Interviewer: The target is a plastocyanin/azurin family copper-binding protein from Oligoflexus sp.

Target sequence: MFKRIFFGFVLACQATLVHAEVHKVSQKGKAFSTQALTIKPDDTIMFLNDDTISHNVFSSSEGTRFNLKIQLPGTRNGQKFGKSGAGEIRCAIHPGMKMKLIIKE

Starting nanobody, numbered sequentially: QVQLVESGGGLVQSGDSLRLSCTASGRTFSELNFGWYRQAPGKRRELVADISPSGNTFYADSVKGRFTISRDNTKDTVYLQMNSLKPEDTAVYYCNAEDRGGLETYWGKGTQVTVSS

Modelled complex:
């Protein structure tokens, strides 16, 4: 009588797929709406220029490098981050504008 | 204080169109940012579309080309036109309002959209 191998304990990883999230960061009064943000890989940050003046959003940090160039008042720009890392986000027009970004699982 | 009331949800078939409305009261509508979010069972609430006071828009990749957010400042109403609906668009849709700077955030109670295959 052959006993079936009952194990295959297939851990049915019933992980529901989690969609990438969009995080909002506002820019007003020459400041980002937060000093720090933690996101997951493949999330997007939507940067909103809620000021009446132009801004810019960039990072020259190795793990978070990007540049949205000139953001006119009222614009929304999305930036997707595909890899884990950490860096600083700044405005090239207003040197005091900065925030920390952490990207991790 | 802002109050948001969504309407226009329902049951439709794949490929159909539906228009959601969100009427705001309590503060000056014309100065608020508005967004539509959605939440399917077992998932986190996700941004679908966002619109500035001056009409600048943003769309999630999953809805670009199919959904259009708009606002009518004379009726204090924000719309979401949803075309080419798919079963994966099934969710409760929430209207969101924020002041500039994001210091005050307001949510509606949501309206159900169900898309059958």

Designer: All structures and effects here are computed, with outcomes drawn from comparing predicted interfaces, and none is measured.

Interviewer: What does S54D/F58R do to the nanobody?

Designer: It is predicted to be strongly deleterious, with no reliable pose. In the starting design, CDR2's F58 rests against target V22, M46 and R76, while S54 only grazes G74. Arginine would bring positive charge to a partly greasy patch beside another arginine, a plausible problem, though S54D may contribute.

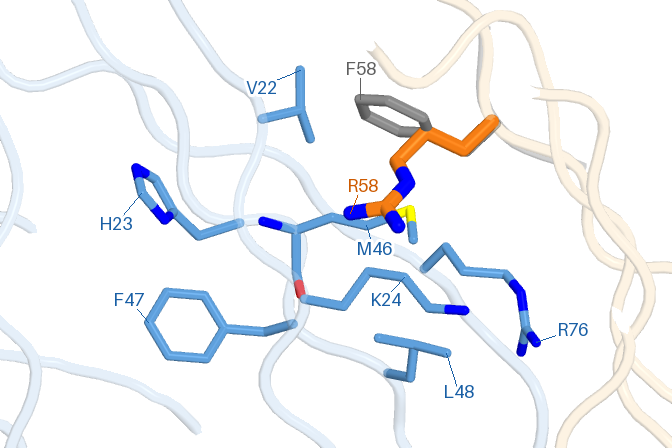
F58R laid onto the earlier pose near target V22, M46 and R76, with the old side chain gray, the new one orange and target residues blue. Here and below, any dashes link polar atoms that lie close in one sampled model; some don't hold up in repeat predictions, and the text doesn't count them.

Interviewer: And S54V/R100P/G102L?

Designer: This variant is predicted to bind more weakly. In CDR3, R100 lies against target K28 and D50, whereas proline keeps only the D50 contact. L102 finds no steady partner. Binder N56 gains a hydrogen bond to the target's G74 backbone, but binder G101 loses its backbone bond to target D50, so the loop may sit less well.

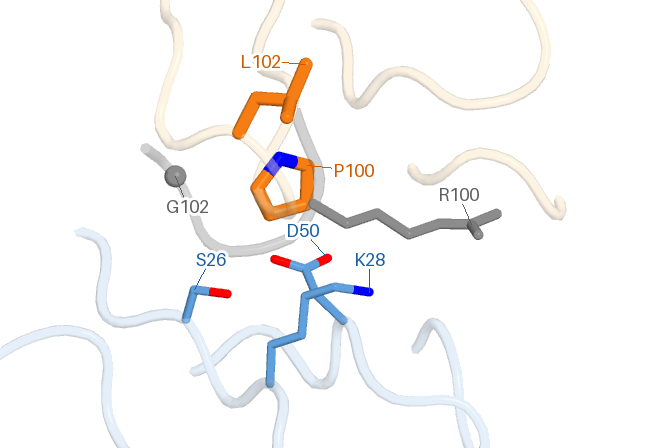
R100P and G102L with target S26, K28 and D50.

Interviewer: How does S52T/T57D/F58L/N96D fare?

Designer: It is predicted to be highly deleterious, and the model cannot place it confidently. Binder S52, T57 and N96 have only glancing contacts beforehand. F58L removes the broad ring covering target V22, M46 and R76, which makes it a suspect, but the four mutations cannot be separated.

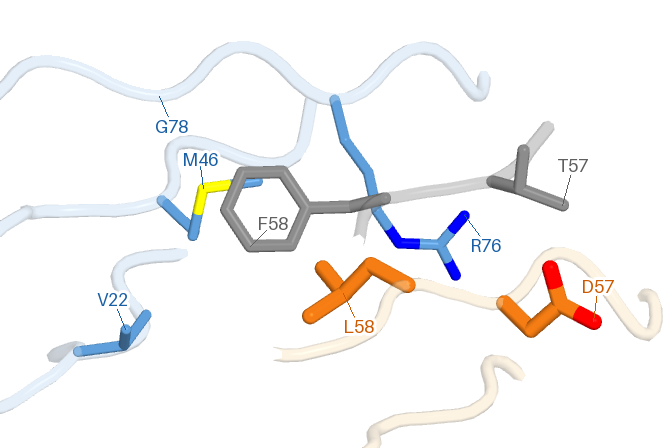
F58L and T57D near target V22, M46 and R76.

Interviewer: What about S54I/R100K/G101M?

Designer: Predicted binding is much weaker, with no dependable pose. The backbone of binder G101 normally hydrogen-bonds to target S26 and D50. Methionine adds bulk there and restricts the backbone, while lysine alters the neighbor touching target K28. Either might unsettle CDR3, and S54I is not excluded.

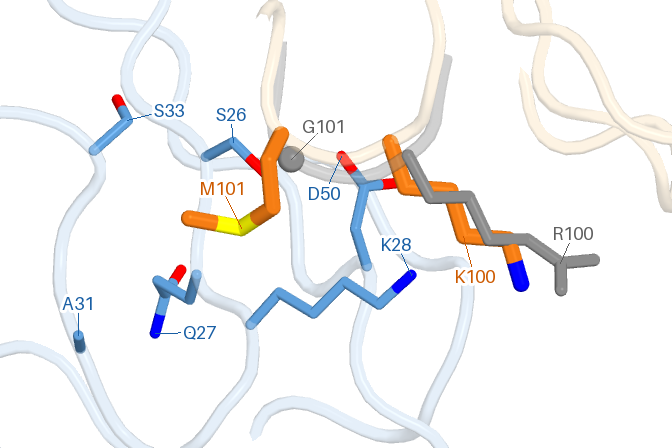
R100K and G101M near target S26, K28 and D50.

Interviewer: Take D50E/R100L/G101Y.

Designer: The prediction is strongly deleterious, again without a settled complex. The binder's own D50, in CDR2, forms salt bridges with target K24 and R76 and touches M46. Glutamate keeps the charge but reaches farther, which may spoil that fit. The two CDR3 mutations also alter contact positions, so the cause stays open.

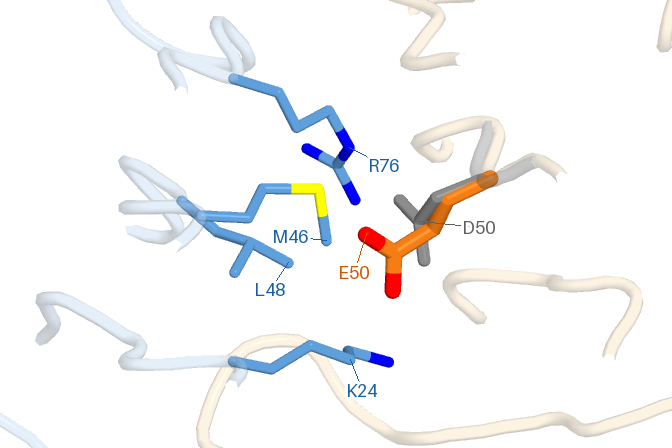
D50E laid onto the earlier pose among target K24, M46 and R76.

Interviewer: What happens with I51T/T57D?

Designer: It is predicted to bind more weakly. Binder T51 gains a backbone hydrogen bond to target R76, and S52 bonds to that arginine too. D57 only brushes it, as threonine does, and binder N56 loses its packing against target G74. Extra hydrogen bonds evidently do not guarantee a better prediction.

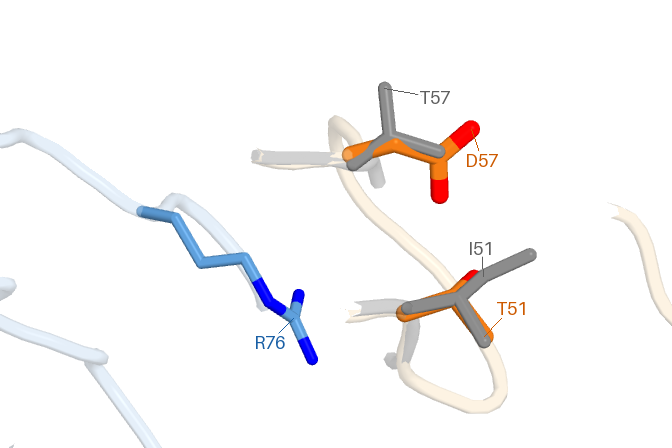
I51T and T57D beside target R76.

Interviewer: And D50L/G102S?

Designer: The pair is predicted to be severely deleterious, leaving the pose unresolved. Leucine could suit target M46, but it cannot offset the positive charges of K24 and R76 as binder D50 does. That seems a likelier cause than the change at G102, which only skims target S26 and D50.

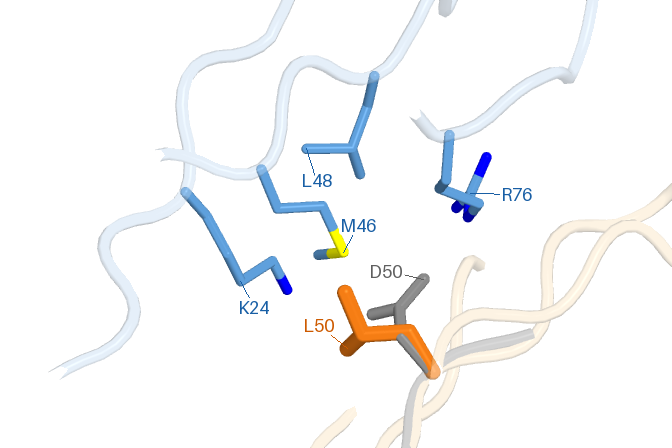
D50L laid onto the earlier pose among target K24, M46 and R76.

Interviewer: What does S54V/N56G/R100P give?

Designer: It is predicted to be beneficial and replaces the starting design as the incumbent. V54 now packs against target G74, while G56 gives up asparagine's packing on G74 and T75. P100 retains contact with target D50, and framework Y37 gains a hydrogen bond to target K24. S54V and R100P appeared earlier with G102L in an unfavorable variant, so context matters. Perhaps glycine lets CDR2 settle differently.

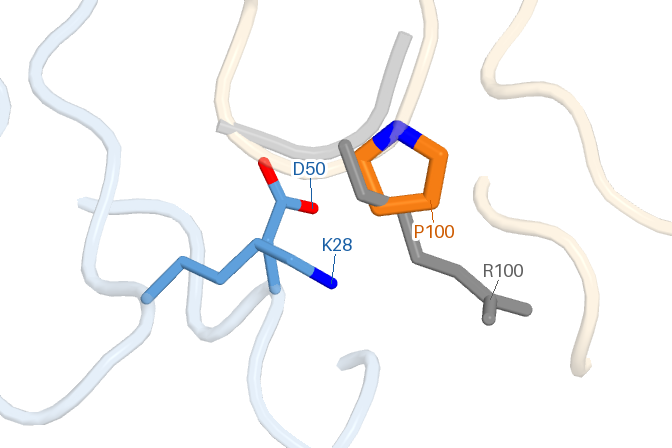
R100P with target K28 and D50.

Interviewer: On that incumbent, what about G102L/L103T?

Designer: This is predicted to bind more tightly, and both mutations carry forward. Where glycine has no steady contact, L102 lies across target K24, V25 and S26, plausibly covering nonpolar parts of that strand. Position 103 stays off the interface. Binder N96 gains a hydrogen bond to target K24, and the G101 backbone gains one to S26. The same leucine found no partner earlier, so its fit appears to depend on the surrounding sequence.

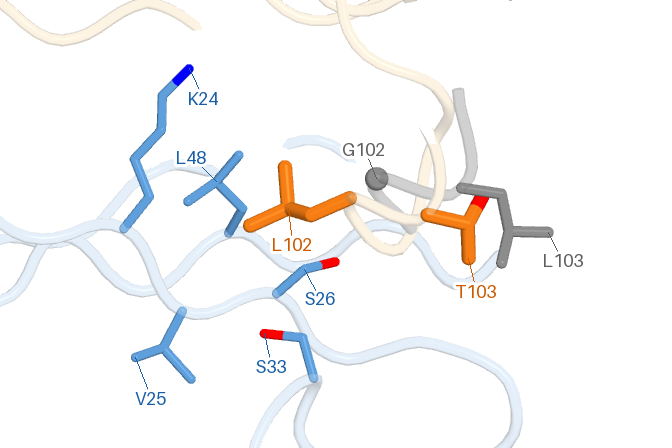
G102L and L103T with target K24, V25 and S26.

Interviewer: How about E31D/P53T/G56Y/D99A?

Designer: The set is predicted to be beneficial and becomes the incumbent. Y56 packs against target G74 and T75, although binder V54 loses its packing on G74. A flat ring suits the exposed backbone around a glycine. The other three positions have no steady target contact before or after, but they could shape the loops, so tyrosine cannot take sole credit.

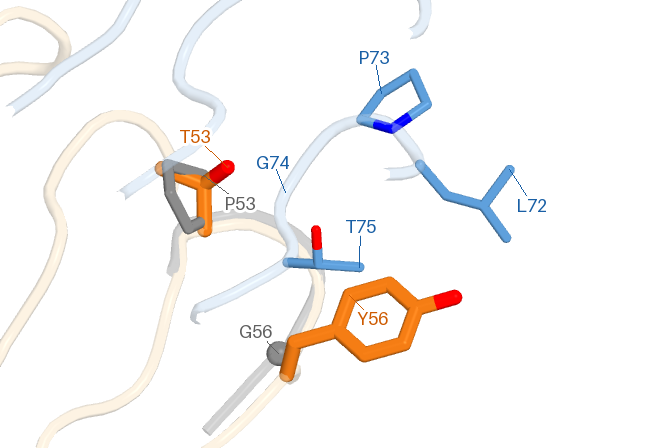
G56Y and P53T near target G74 and T75.

Interviewer: What is the effect of I51V/S52G/F58Q?

Designer: Predicted binding is far weaker. In the incumbent, S52 hydrogen-bonds to the target's G74 backbone and packs against G74 and R76, whereas glycine merely grazes R76. Q58 still touches target M46 and R76 and bonds to the R76 backbone, but loses V22. V51 makes no steady contact, and CDR1's N33 loses its bond to R76. V54 regains G74, apparently too little compensation.

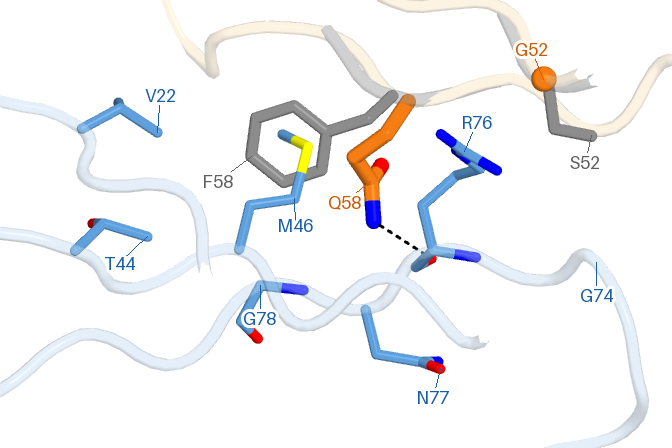
F58Q and S52G with target V22, M46, G74 and R76.

Interviewer: And N33Y/Y56L/F58Y/L102Y?

Designer: It is predicted to be strongly deleterious, with no trustworthy pose. All four replace interface residues. Binder N33 hydrogen-bonds to target D50 and R76, a role a bulky tyrosine may not manage, and L102 already fits against target K24 and S26. Crowding is plausible, as is the loss of the Y56 ring.

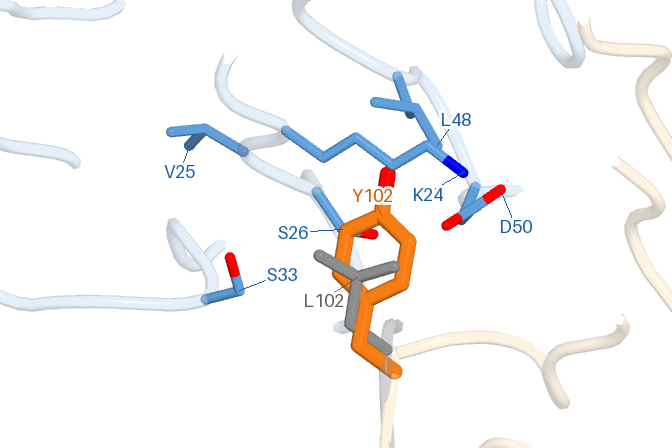
L102Y laid onto the earlier pose near target K24, V25 and S26.

Interviewer: What about S52D/V54T/Y56D?

Designer: This variant is predicted to bind much more weakly, and its placement is uncertain. Binder S52 and Y56 hold the target stretch from G74 to R76. Aspartates there remove the ring and put charge near backbone carbonyls, which may outweigh any attraction to R76. V54 has only slight contacts to lose.

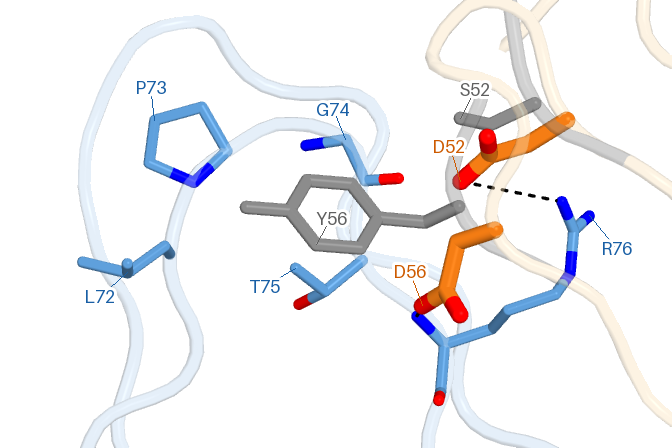
Y56D and S52D near target G74, T75 and R76.

Interviewer: How does D50S/T57V/F58R come out?

Designer: The predicted effect is heavily deleterious, and no convincing complex emerges. Serine cannot form binder D50's salt bridges to target K24 and R76, and arginine replaces the F58 ring with a positive charge. Together they probably make this basic patch harder to bury. T57 only brushes R76 beforehand.

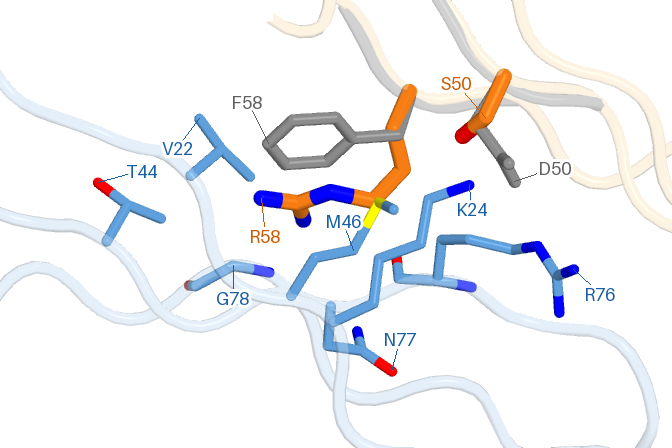
F58R and D50S laid onto the earlier pose near target V22, K24, M46 and R76.

Interviewer: Consider N33E/G101Y.

Designer: It is predicted to be deleterious. Y101 keeps the backbone bonds to target S26 and D50, packs against S26, Q27, K28, F32 and S33, and bonds to the F32 backbone. Binder F58 also reaches target G78. E33 forms a salt bridge with target R76, but sits close to the like-charged target D50. That repulsion may outweigh the added contacts. Position 101 can evidently accommodate a ring, though its separate effect is unknown.

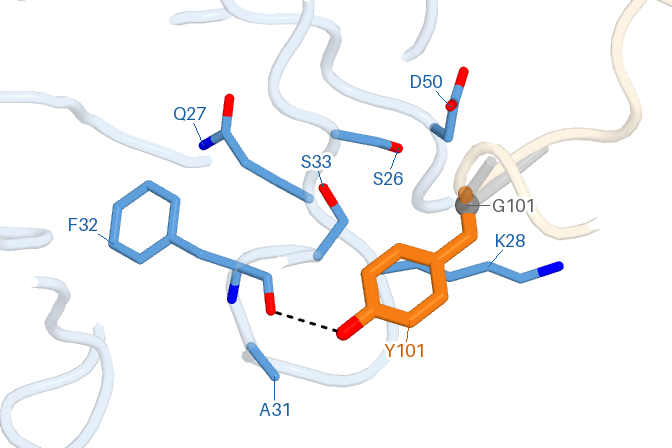
G101Y with target S26, Q27, K28, F32, S33 and D50.

Interviewer: What does D31E/T53P/Y56N do?

Designer: Restoring these starting residues is predicted to weaken binding. N56 touches target G74 and T75 just as tyrosine does, and positions 31 and 53 remain off the interface, so the contacts do not explain the drop. Tyrosine's larger surface or a change in loop shape might.

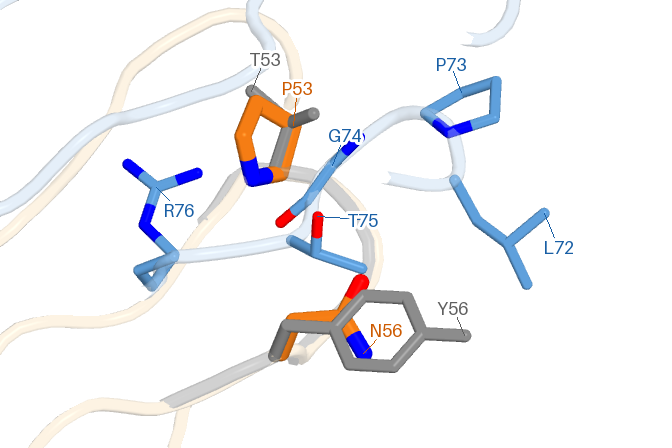
Y56N and T53P near target G74 and T75.

Interviewer: And I51Q/S52D?

Designer: The pair is predicted to be strongly deleterious. D52 still packs against target G74 and R76, but loses serine's hydrogen bond to the G74 backbone, possibly because a carboxylate cannot donate one. Q51 grazes R76 as isoleucine does, although a polar residue there might also disturb the nanobody's own packing.

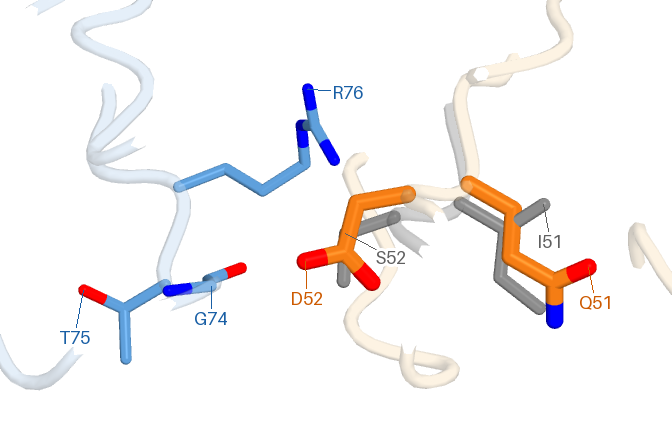
S52D and I51Q with target G74, T75 and R76.

Interviewer: What happens with V54I/E98I/L102I?

Designer: It is predicted to bind far more weakly, in a shifted pose. I98 touches target K24 but cannot form glutamate's salt bridge. I102 only skims target S26 and S33, and I54 has no steady contact. Binder Y37 now packs against K24, while S52 loses G74 and F58 loses V22. Changes in CDR3 may therefore spread across the interface.

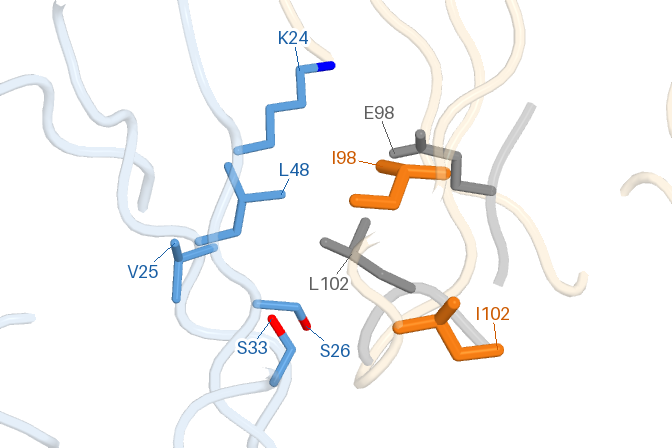
L102I and E98I with target K24, S26 and S33.

Interviewer: And D50G/Y56W/G101D?

Designer: The prediction is severely deleterious, with no credible pose. Glycine removes binder D50's salt bridges to target K24 and R76, and D101 would put a negative charge near target D50. Either could be costly, so this says little about tryptophan against target G74 and T75.

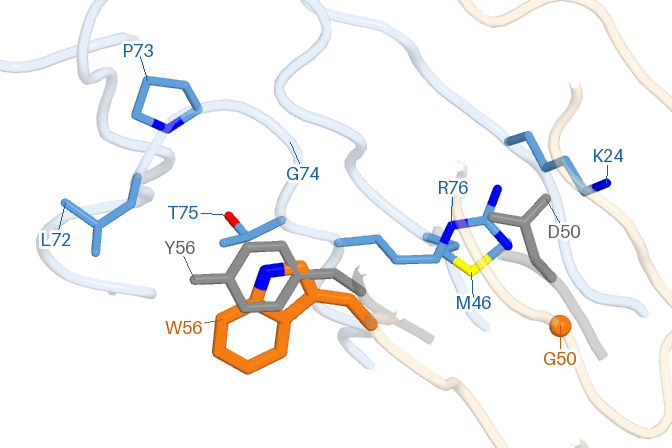
Y56W and D50G laid onto the earlier pose near target K24, G74, T75 and R76.

Interviewer: Which design is best overall?

Designer: The incumbent carrying E31D/P53T/S54V/N56Y/D99A/R100P/G102L/L103T. It has a confidently modelled interface and is predicted to bind much more tightly than the start.

Its sequence: QVQLVESGGGLVQSGDSLRLSCTASGRTFSDLNFGWYRQAPGKRRELVADISTVGYTFYADSVKGRFTISRDNTKDTVYLQMNSLKPEDTAVYYCNAEAPGLTETYWGKGTQVTVSS

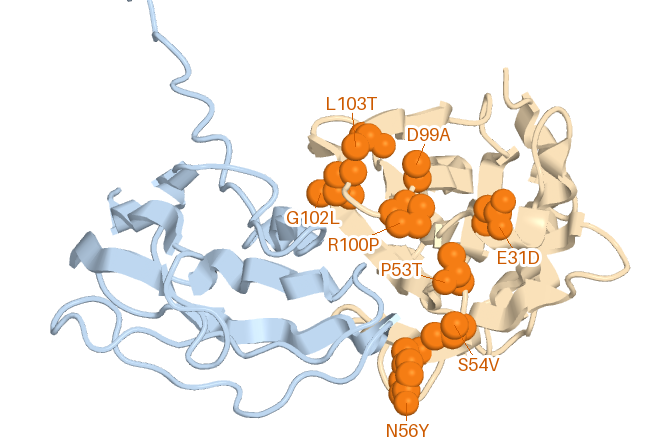
The whole final complex, with the target pale blue, the binder pale orange and side chains that differ from the start as orange spheres.

Interviewer: What does this target want from a binder?

Designer: The predictions favor meeting target K24 and R76 with acids: binder D50 for both and E98 for K24. They favor neutral N33 between target D50 and R76, and F58 over V22, M46 and R76. Every variant replacing binder D50 or F58 fares far worse, though always with other mutations present.

Around that center, they favor a small hydrogen-bond donor at S52 and a ring at Y56 for target G74 and T75. In CDR3, P100 meets target K28 and D50, the G101 backbone bonds to S26 and D50, and L102 covers K24 and S26. The framework helps too, with Y37 bonding to target K24, K43 to H19, R44 pairing with E21, and L47 against V22 and M46.

The predictions argue against removing the central acids, placing an acid at binder 52 or beside target D50, and putting a charged or polar residue in place of F58. New contacts alone are no guarantee, especially when they come at the cost of these.